# Redesigning a nanobody against RecX

RecX is a bacterial protein known for regulating the recombinase RecA. The target here is a RecX sequence from a Bacillota bacterium, and the binder is a nanobody, a single antibody domain with three binding loops, CDR1 to CDR3.

Target sequence: MTRKQNQKNQKPNNPKERAVRLLSYRNYTSAELRERLEREDYSLDEIESAIGWLEEIGYLNDQTTAELWVDHRNRFRPTGIYGLKRELEQKGVDAEIIDAVINTPEEDYDLALKLAKTRLERLKNLPTQKQYQRTAGLLQRRGFSWDVINKVLGSLFNSSLDTDL

Starting nanobody: QVQLVETGGGSVQAGDSLTLSCAASERFFNAKELGWYRQVPGKEREPVAALNFLLAVINYADSVEGRFTISRDNAKNTMYLRMSSLKPEDTAVYYCAAIRYRGGKISRIYWGQGTQVTVSS

Predicted starting complex, target first:
Amino acid sequence: MTRKQNQKNQKPNNPKERAVRLLSYRNYTSAELRERLEREDYSLDEIESAIGWLEEIGYLNDQTTAELWVDHRNRFRPTGIYGLKRELEQKGVDAEIIDAVINTPEEDYDLALKLAKTRLERLKNLPTQKQYQRTAGLLQRRGFSWDVINKVLGSLFNSSLDTDL
Amino acid sequence: QVQLVETGGGSVQAGDSLTLSCAASERFFNAKELGWYRQVPGKEREPVAALNFLLAVINYADSVEGRFTISRDNAKNTMYLRMSSLKPEDTAVYYCAAIRYRGGKISRIYWGQGTQVTVSS
């Protein structure tokens, strides 16, 4: 939707109608939808009423949206628990929900190992030290914990790097 | 029954481009996620690219990001995977998939029959 369309049509007086239309295009967290409706100058009372109603009928569900996000990340862009927490916090998801949906330590290790192996296939022409450094950097940027990174690198470079880093 | 038909596979040289197509029934027009997967013999199918309509995102596996582009033509009920800068490690059977969710979790995946892509050095 563009601002040109909004200028030609009057803004709905009821944010419930606007919110239903926004949700027809994609999922929002409650915080994301609240922020969008505030930018469109609906009153706080009307916004909270709309949010509450949408949650009641199941059109808004932060746990569902957070679960979708984590599943999608795990399949296509493996992201460690610190990275997932940061992204979900930016979407305004409550800490209790975040803690319930993020990866377990075992899942985090498996994802980091898979990601590292894929990256190493593209680094075979480099010296081992550079392979190590670039793989560690990738895992760090994706938000894996240092404990997970060390275990993965220890597994992949075991003869040269038996000591914890 | 839901049916997906892949076309466009074949044999090419490293560096070439290839475009896969996936035609679907009208029911798949409303899938919550459409995607491409690939499988090398002896390995599990792996995700390649997806259009996720619930999150409004397009995602690519790390190994293909920047080289592959997923798209959809709603009028033709067809999904595409444009593959450029192909490498021998892209050799696989490619499957299109339509994905339905229950809550935040995948409840069902409908698969096509697969199309072979072979990339020679």

The site is mostly helical. Target residues Leu68, Trp69, His72 and Phe76 offer greasy and aromatic surfaces, with charged Glu67, Asp71 and Arg75 alongside and a loop carrying Arg26 and Asn27 nearby. Residues are numbered sequentially along each chain, not by an antibody scheme.

Every structure and binding effect described here is computed, not measured. Each round makes substitutions in the nanobody and is compared with the baseline, the best design up to that point.

## Round 1: threonine in place of Tyr101, aspartate in place of Gly104

The predicted effect is strongly negative. In CDR3, Tyr101 lies against the target's Leu68 and hydrogen-bonds to Asp71 and Arg75, while Gly104 skims Thr64, Glu67 and Leu68. The variant has no reliable binding pose. Threonine may be too short, or aspartate may be repelled by Glu67. The baseline stays.

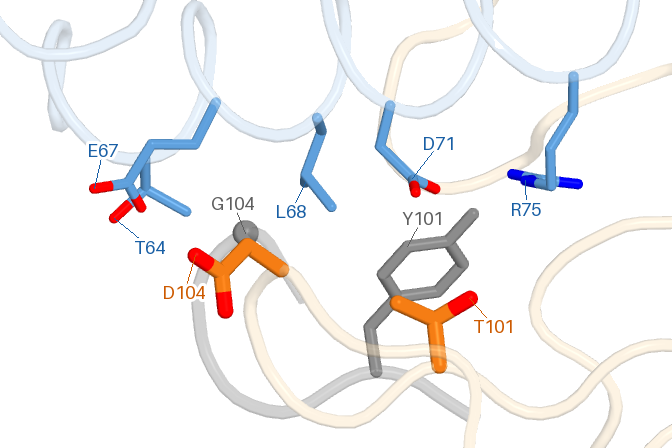
Threonine 101 and aspartate 104 near target Glu67, Leu68, Asp71 and Arg75, with old side chains gray, new ones orange and target residues blue. Each close-up shows one of several predicted models, with close polar atoms joined by dashes; the text goes by what most predictions agree on, which may be fewer bonds.

## Round 2: histidine in place of Asn52, glycine in place of Ala56

These CDR2 substitutions have a positive predicted effect and become the baseline. Asn52 only grazes the target's His72, whereas histidine rests against it. Glycine gives up most of alanine's contact with target Arg26. The added ring contact is a plausible cause, though glycine's flexibility could also help the loop settle.

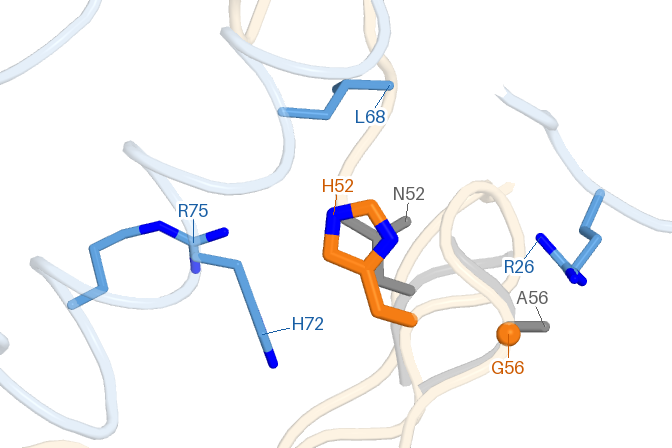
Histidine 52 and glycine 56 with target Arg26, Leu68, His72 and Arg75.

## Round 3: isoleucine in place of Phe53, tyrosine in place of Leu54

Here the prediction is sharply negative, and both are dropped. Leu54 of CDR2 sits on the target's Leu68 and makes a backbone-to-backbone hydrogen bond with Asn27. Phe53 only brushes Tyr25 and Arg26. The variant cannot be placed with confidence, perhaps because a tyrosine ring fits poorly in leucine's space.

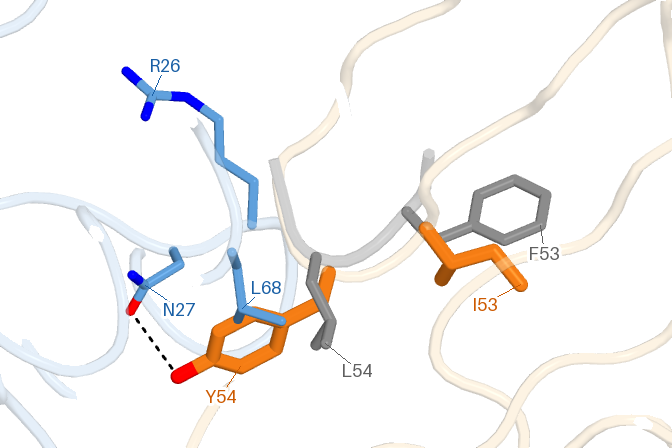
Tyrosine 54 and isoleucine 53 with target Arg26, Asn27 and Leu68.

## Round 4: glutamine in place of Leu54, leucine in place of Ile106

The predicted effect is large and negative, so the baseline holds. Glutamine keeps both contacts with target Asn27 and Leu68, and leucine in CDR3 leans on Arg75 as isoleucine does. Elsewhere, the nanobody's Glu65 loses its salt bridge to target Arg77. A polar amide may suit Leu68 less well, but the local contacts do not explain so large a drop.

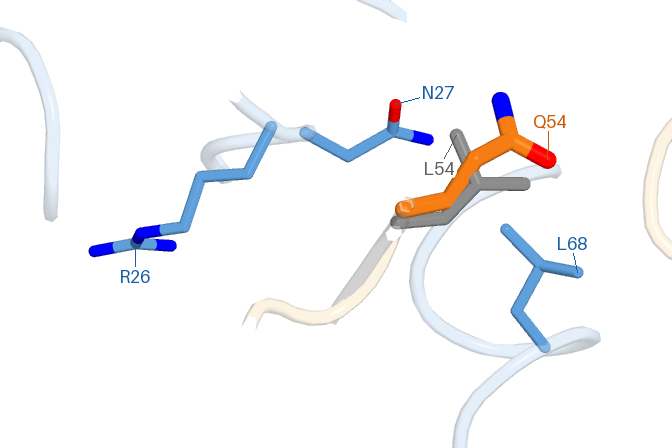
Glutamine 54 with target Arg26, Asn27 and Leu68.

## Round 5: leucine in place of Phe53, phenylalanine in place of Ile106

This pair is also strongly negative in the prediction and is set aside. Phe53's light touch on target Tyr25 and Arg26 and Ile106's contact with Arg75 give way to an uncertain pose. Both substitutions stay hydrophobic, which suggests that shape matters at one position or both.

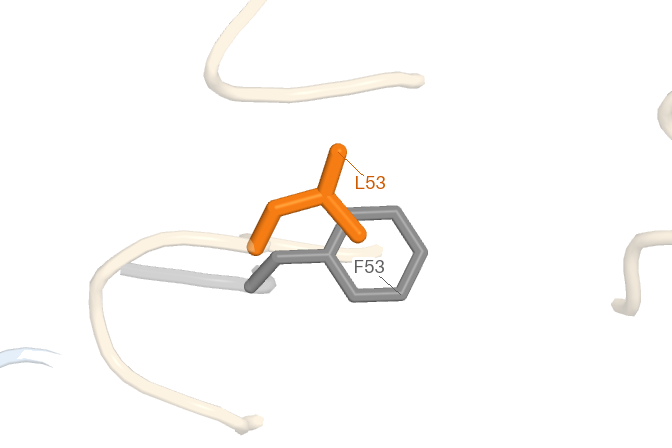
Leucine 53, with no target residue close enough to be drawn.

## Round 6: threonine in place of Ala50, lysine in place of Leu54

A steeply negative predicted effect leaves the baseline unchanged. Ala50 of CDR2 fits against the target's Phe76, and Leu54 against Leu68, but no dependable pose emerges for the variant. Threonine may crowd Phe76, while lysine brings a positive charge to a greasy spot near target Arg26.

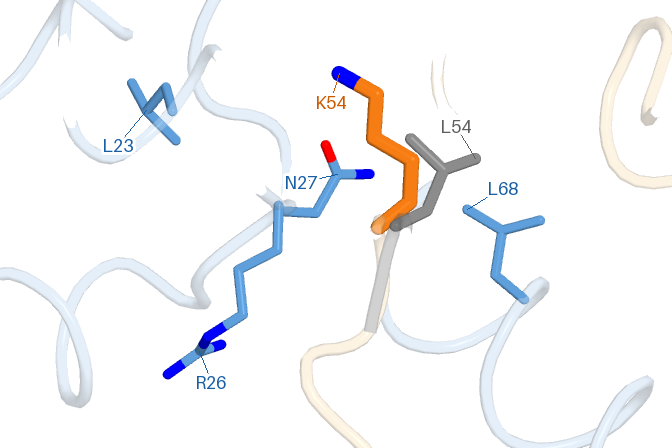
Lysine 54 with target Leu23, Arg26, Asn27 and Leu68.

## Round 7: glutamate in place of Phe53, alanine in place of Val57

The computed effect is heavily negative, and neither is kept. Val57 of CDR2 covers part of the target's Trp69, which alanine would be less able to do. Glutamate might seem a good partner for target Arg26, which Phe53 skirts, yet the variant finds no convincing pose.

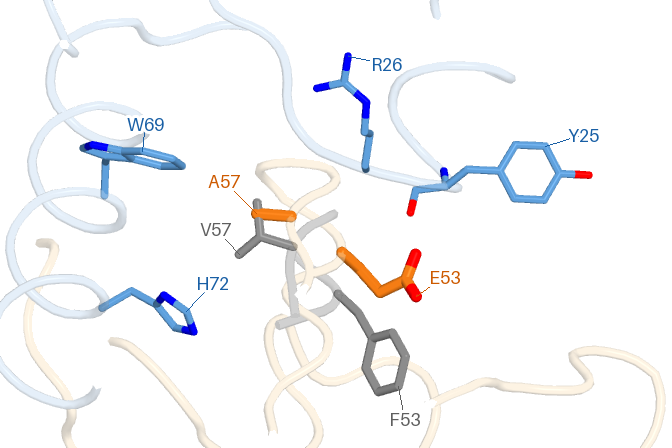
Glutamate 53 and alanine 57 with target Tyr25, Arg26, Trp69 and His72.

## Round 8: glutamine in place of Ala50, histidine in place of Asn59

Again the predicted effect is strongly negative and the baseline stands. Ala50 meets target Phe76, and Asn59, also in CDR2, touches and hydrogen-bonds to His72. With larger residues at both positions, the pose becomes unreliable. As in round 6, there may be little room beyond alanine's methyl group.

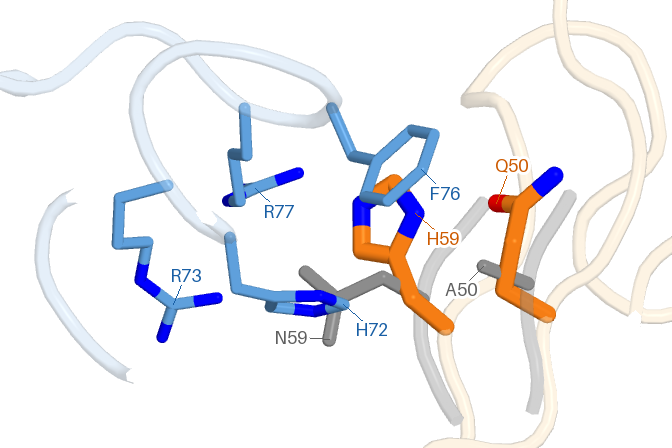
Histidine 59 and glutamine 50 with target His72, Arg73, Phe76 and Arg77.

## Round 9: aspartate in place of Leu55, methionine in place of Ile106

The pair is discarded after a sharply negative prediction. Leu55 of CDR2 nestles among the target's Leu68, Trp69 and His72, and Ile106 rests on Arg75. The variant has no trustworthy pose. Burying a charge in that hydrophobic cluster is the likelier problem, although methionine may contribute.

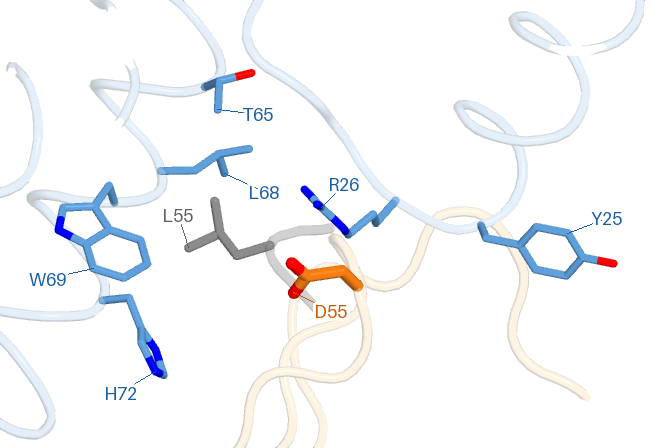
Aspartate 55, laid onto the baseline's pose, with target Leu68, Trp69 and His72 among its neighbors.

## Round 10: aspartate in place of Glu33, glutamate in place of Ile106

The predicted effect is decidedly negative, a large loss that keeps both out of the baseline. Glu33 of CDR1 forms a salt bridge with target Arg75, which Ile106 also contacts. Two acids beside an arginine sound attractive, but no pose is well supported. Aspartate may fall short of Arg75, and glutamate could be repelled by target Asp71.

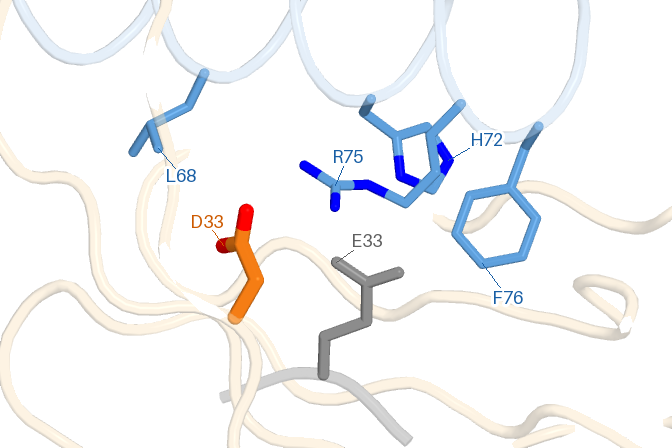
Aspartate 33 with target Leu68, His72, Arg75 and Phe76.

## Round 11: glutamine in place of Lys32, arginine in place of Lys105

The prediction is positive, and both join the baseline. Position 32 in CDR1 has no steady target contact before or after. Lys105 in CDR3 has none either, but arginine just reaches the target's Glu67. The charges complement each other, though such a faint contact does not fully explain the gain.

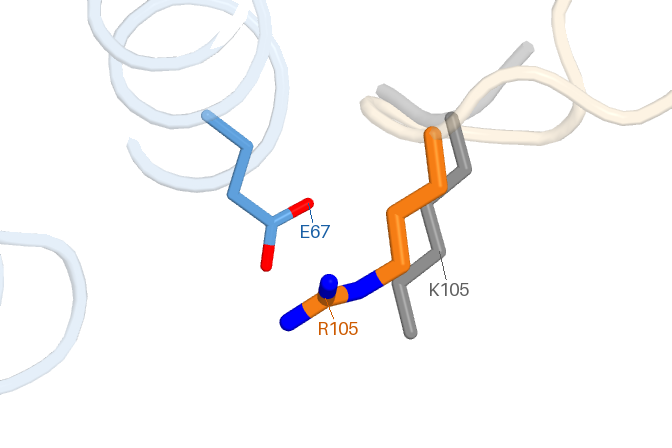
Arginine 105 with target Glu67.

## Round 12: glutamine in place of Phe53, isoleucine in place of Leu54

A strongly negative predicted effect rules this pair out. The pose becomes uncertain, so Leu54's contacts with target Asn27 and Leu68 cannot be confirmed for isoleucine. Every variant so far lacking Phe53 has lost a clear pose, hinting that its ring supports CDR2 despite scarcely meeting the target.

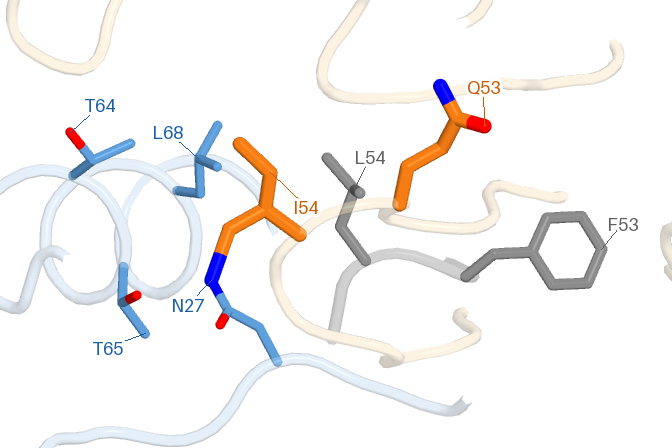
Isoleucine 54 and glutamine 53 with target Asn27, Thr64, Thr65 and Leu68.

## Round 13: methionine in place of Leu54, lysine in place of Ile106

The predicted effect is far into the negative, and the baseline remains. Methionine keeps leucine's contacts and adds packing against target Asn27. Ile106 by now only grazes target Asp71 and Arg75, and lysine grazes Asp71 alone.

The nanobody's Tyr101 trades its hydrogen bonds with Asp71 and Arg75 for packing and a hydrogen bond with Glu67, and its Glu33 gains a hydrogen bond to His72. This suggests a shifted, less favorable fit despite the new contacts.

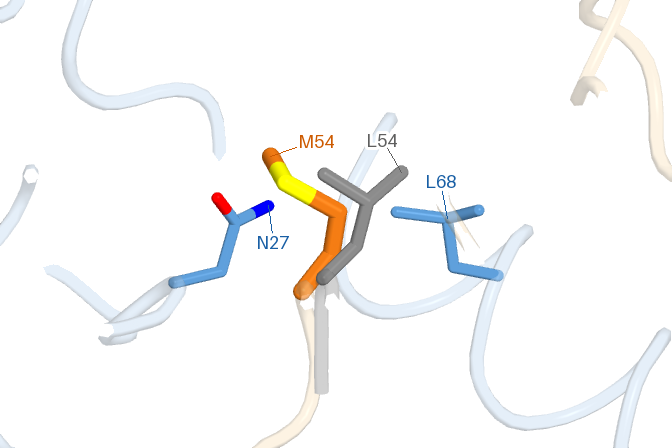
Methionine 54 with target Asn27 and Leu68.

## Round 14: phenylalanine in place of both Arg100 and Tyr101

These CDR3 substitutions give a positive predicted effect and are carried forward. Position 100 makes no lasting target contact in either form. Phe101 stays against target Leu68 but cannot make tyrosine's hydrogen bonds to Asp71 and Arg75. Those bonds appear dispensable here, so round 1 may have suffered from losing the ring. The contacts do not show why this pair does better.

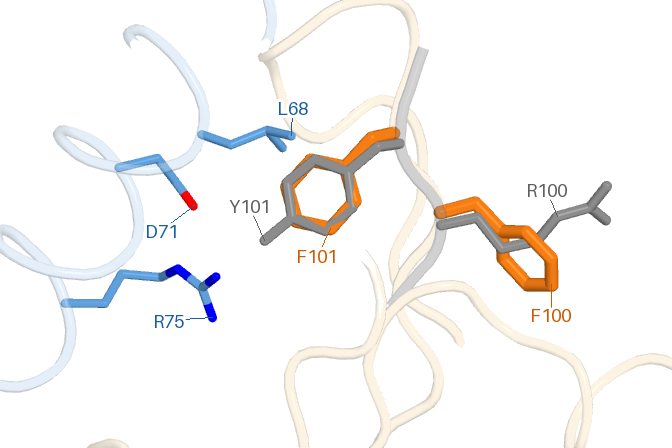
Phenylalanines 100 and 101 with target Leu68, Asp71 and Arg75.

## Round 15: lysine in place of Ile99, leucine in place of Arg105

The prediction turns strongly negative, and both are rejected. In the current baseline, Arg105 forms a salt bridge with target Glu67, while Ile99 of CDR3 lightly touches Arg75. The variant yields no credible pose. Leucine cannot make that bridge, and lysine may be repelled by Arg75.

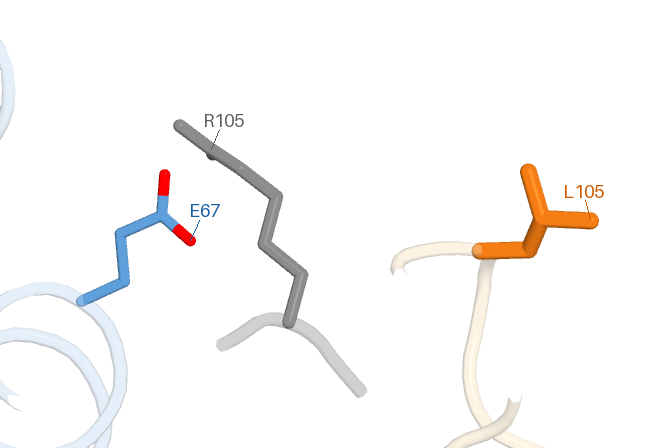
Leucine 105, laid onto the baseline's pose, with target Glu67.

## The resulting design

The best design is the baseline from round 14, carrying Gln32, His52, Gly56, Phe100, Phe101 and Arg105. It is predicted to be far better than the start, with a confidently modelled interface.

Final nanobody: QVQLVETGGGSVQAGDSLTLSCAASERFFNAQELGWYRQVPGKEREPVAALHFLLGVINYADSVEGRFTISRDNAKNTMYLRMSSLKPEDTAVYYCAAIFFRGGRISRIYWGQGTQVTVSS

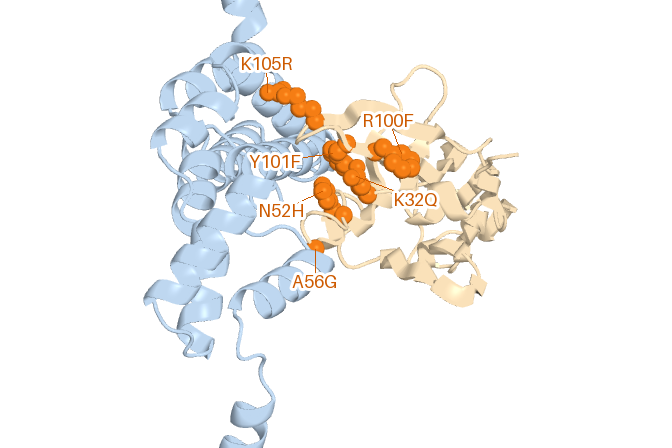
The final complex, with the target pale blue, the nanobody pale orange and side chains that differ from the start as orange spheres.

## What this target wants from a binder

Substitutions always came in pairs, so preferences at single positions are inferences.

The predictions favor hydrophobic cover for the target's Leu68, Trp69 and His72. Nanobody Leu55 contacts all three, while Leu54 and the ring of Phe101 add to the cover on Leu68. Leu54 also holds target Asn27 through its backbone. Small Ala50 meets target Phe76, together with Pro47 and Asn59.

Around this core, they favor matched charges: nanobody Glu33 with target Arg75, Arg105 with Glu67, and framework Asp62 with Arg142. Nanobody Tyr37 hydrogen-bonds to Arg75, the backbone of Gly104 to Glu67, and Ile106 lies against Asp71 and Arg75. His52 and Gly56 are favored as a pair, although neither is a main contact in the final model.

The predictions argue against enlarging Ala50, shortening Glu33, or putting charge into the hydrophobic core. They also favor leaving Phe53, Leu54 and Ile106 alone, since every pair that replaces one of them fares far worse, even with a similar side chain.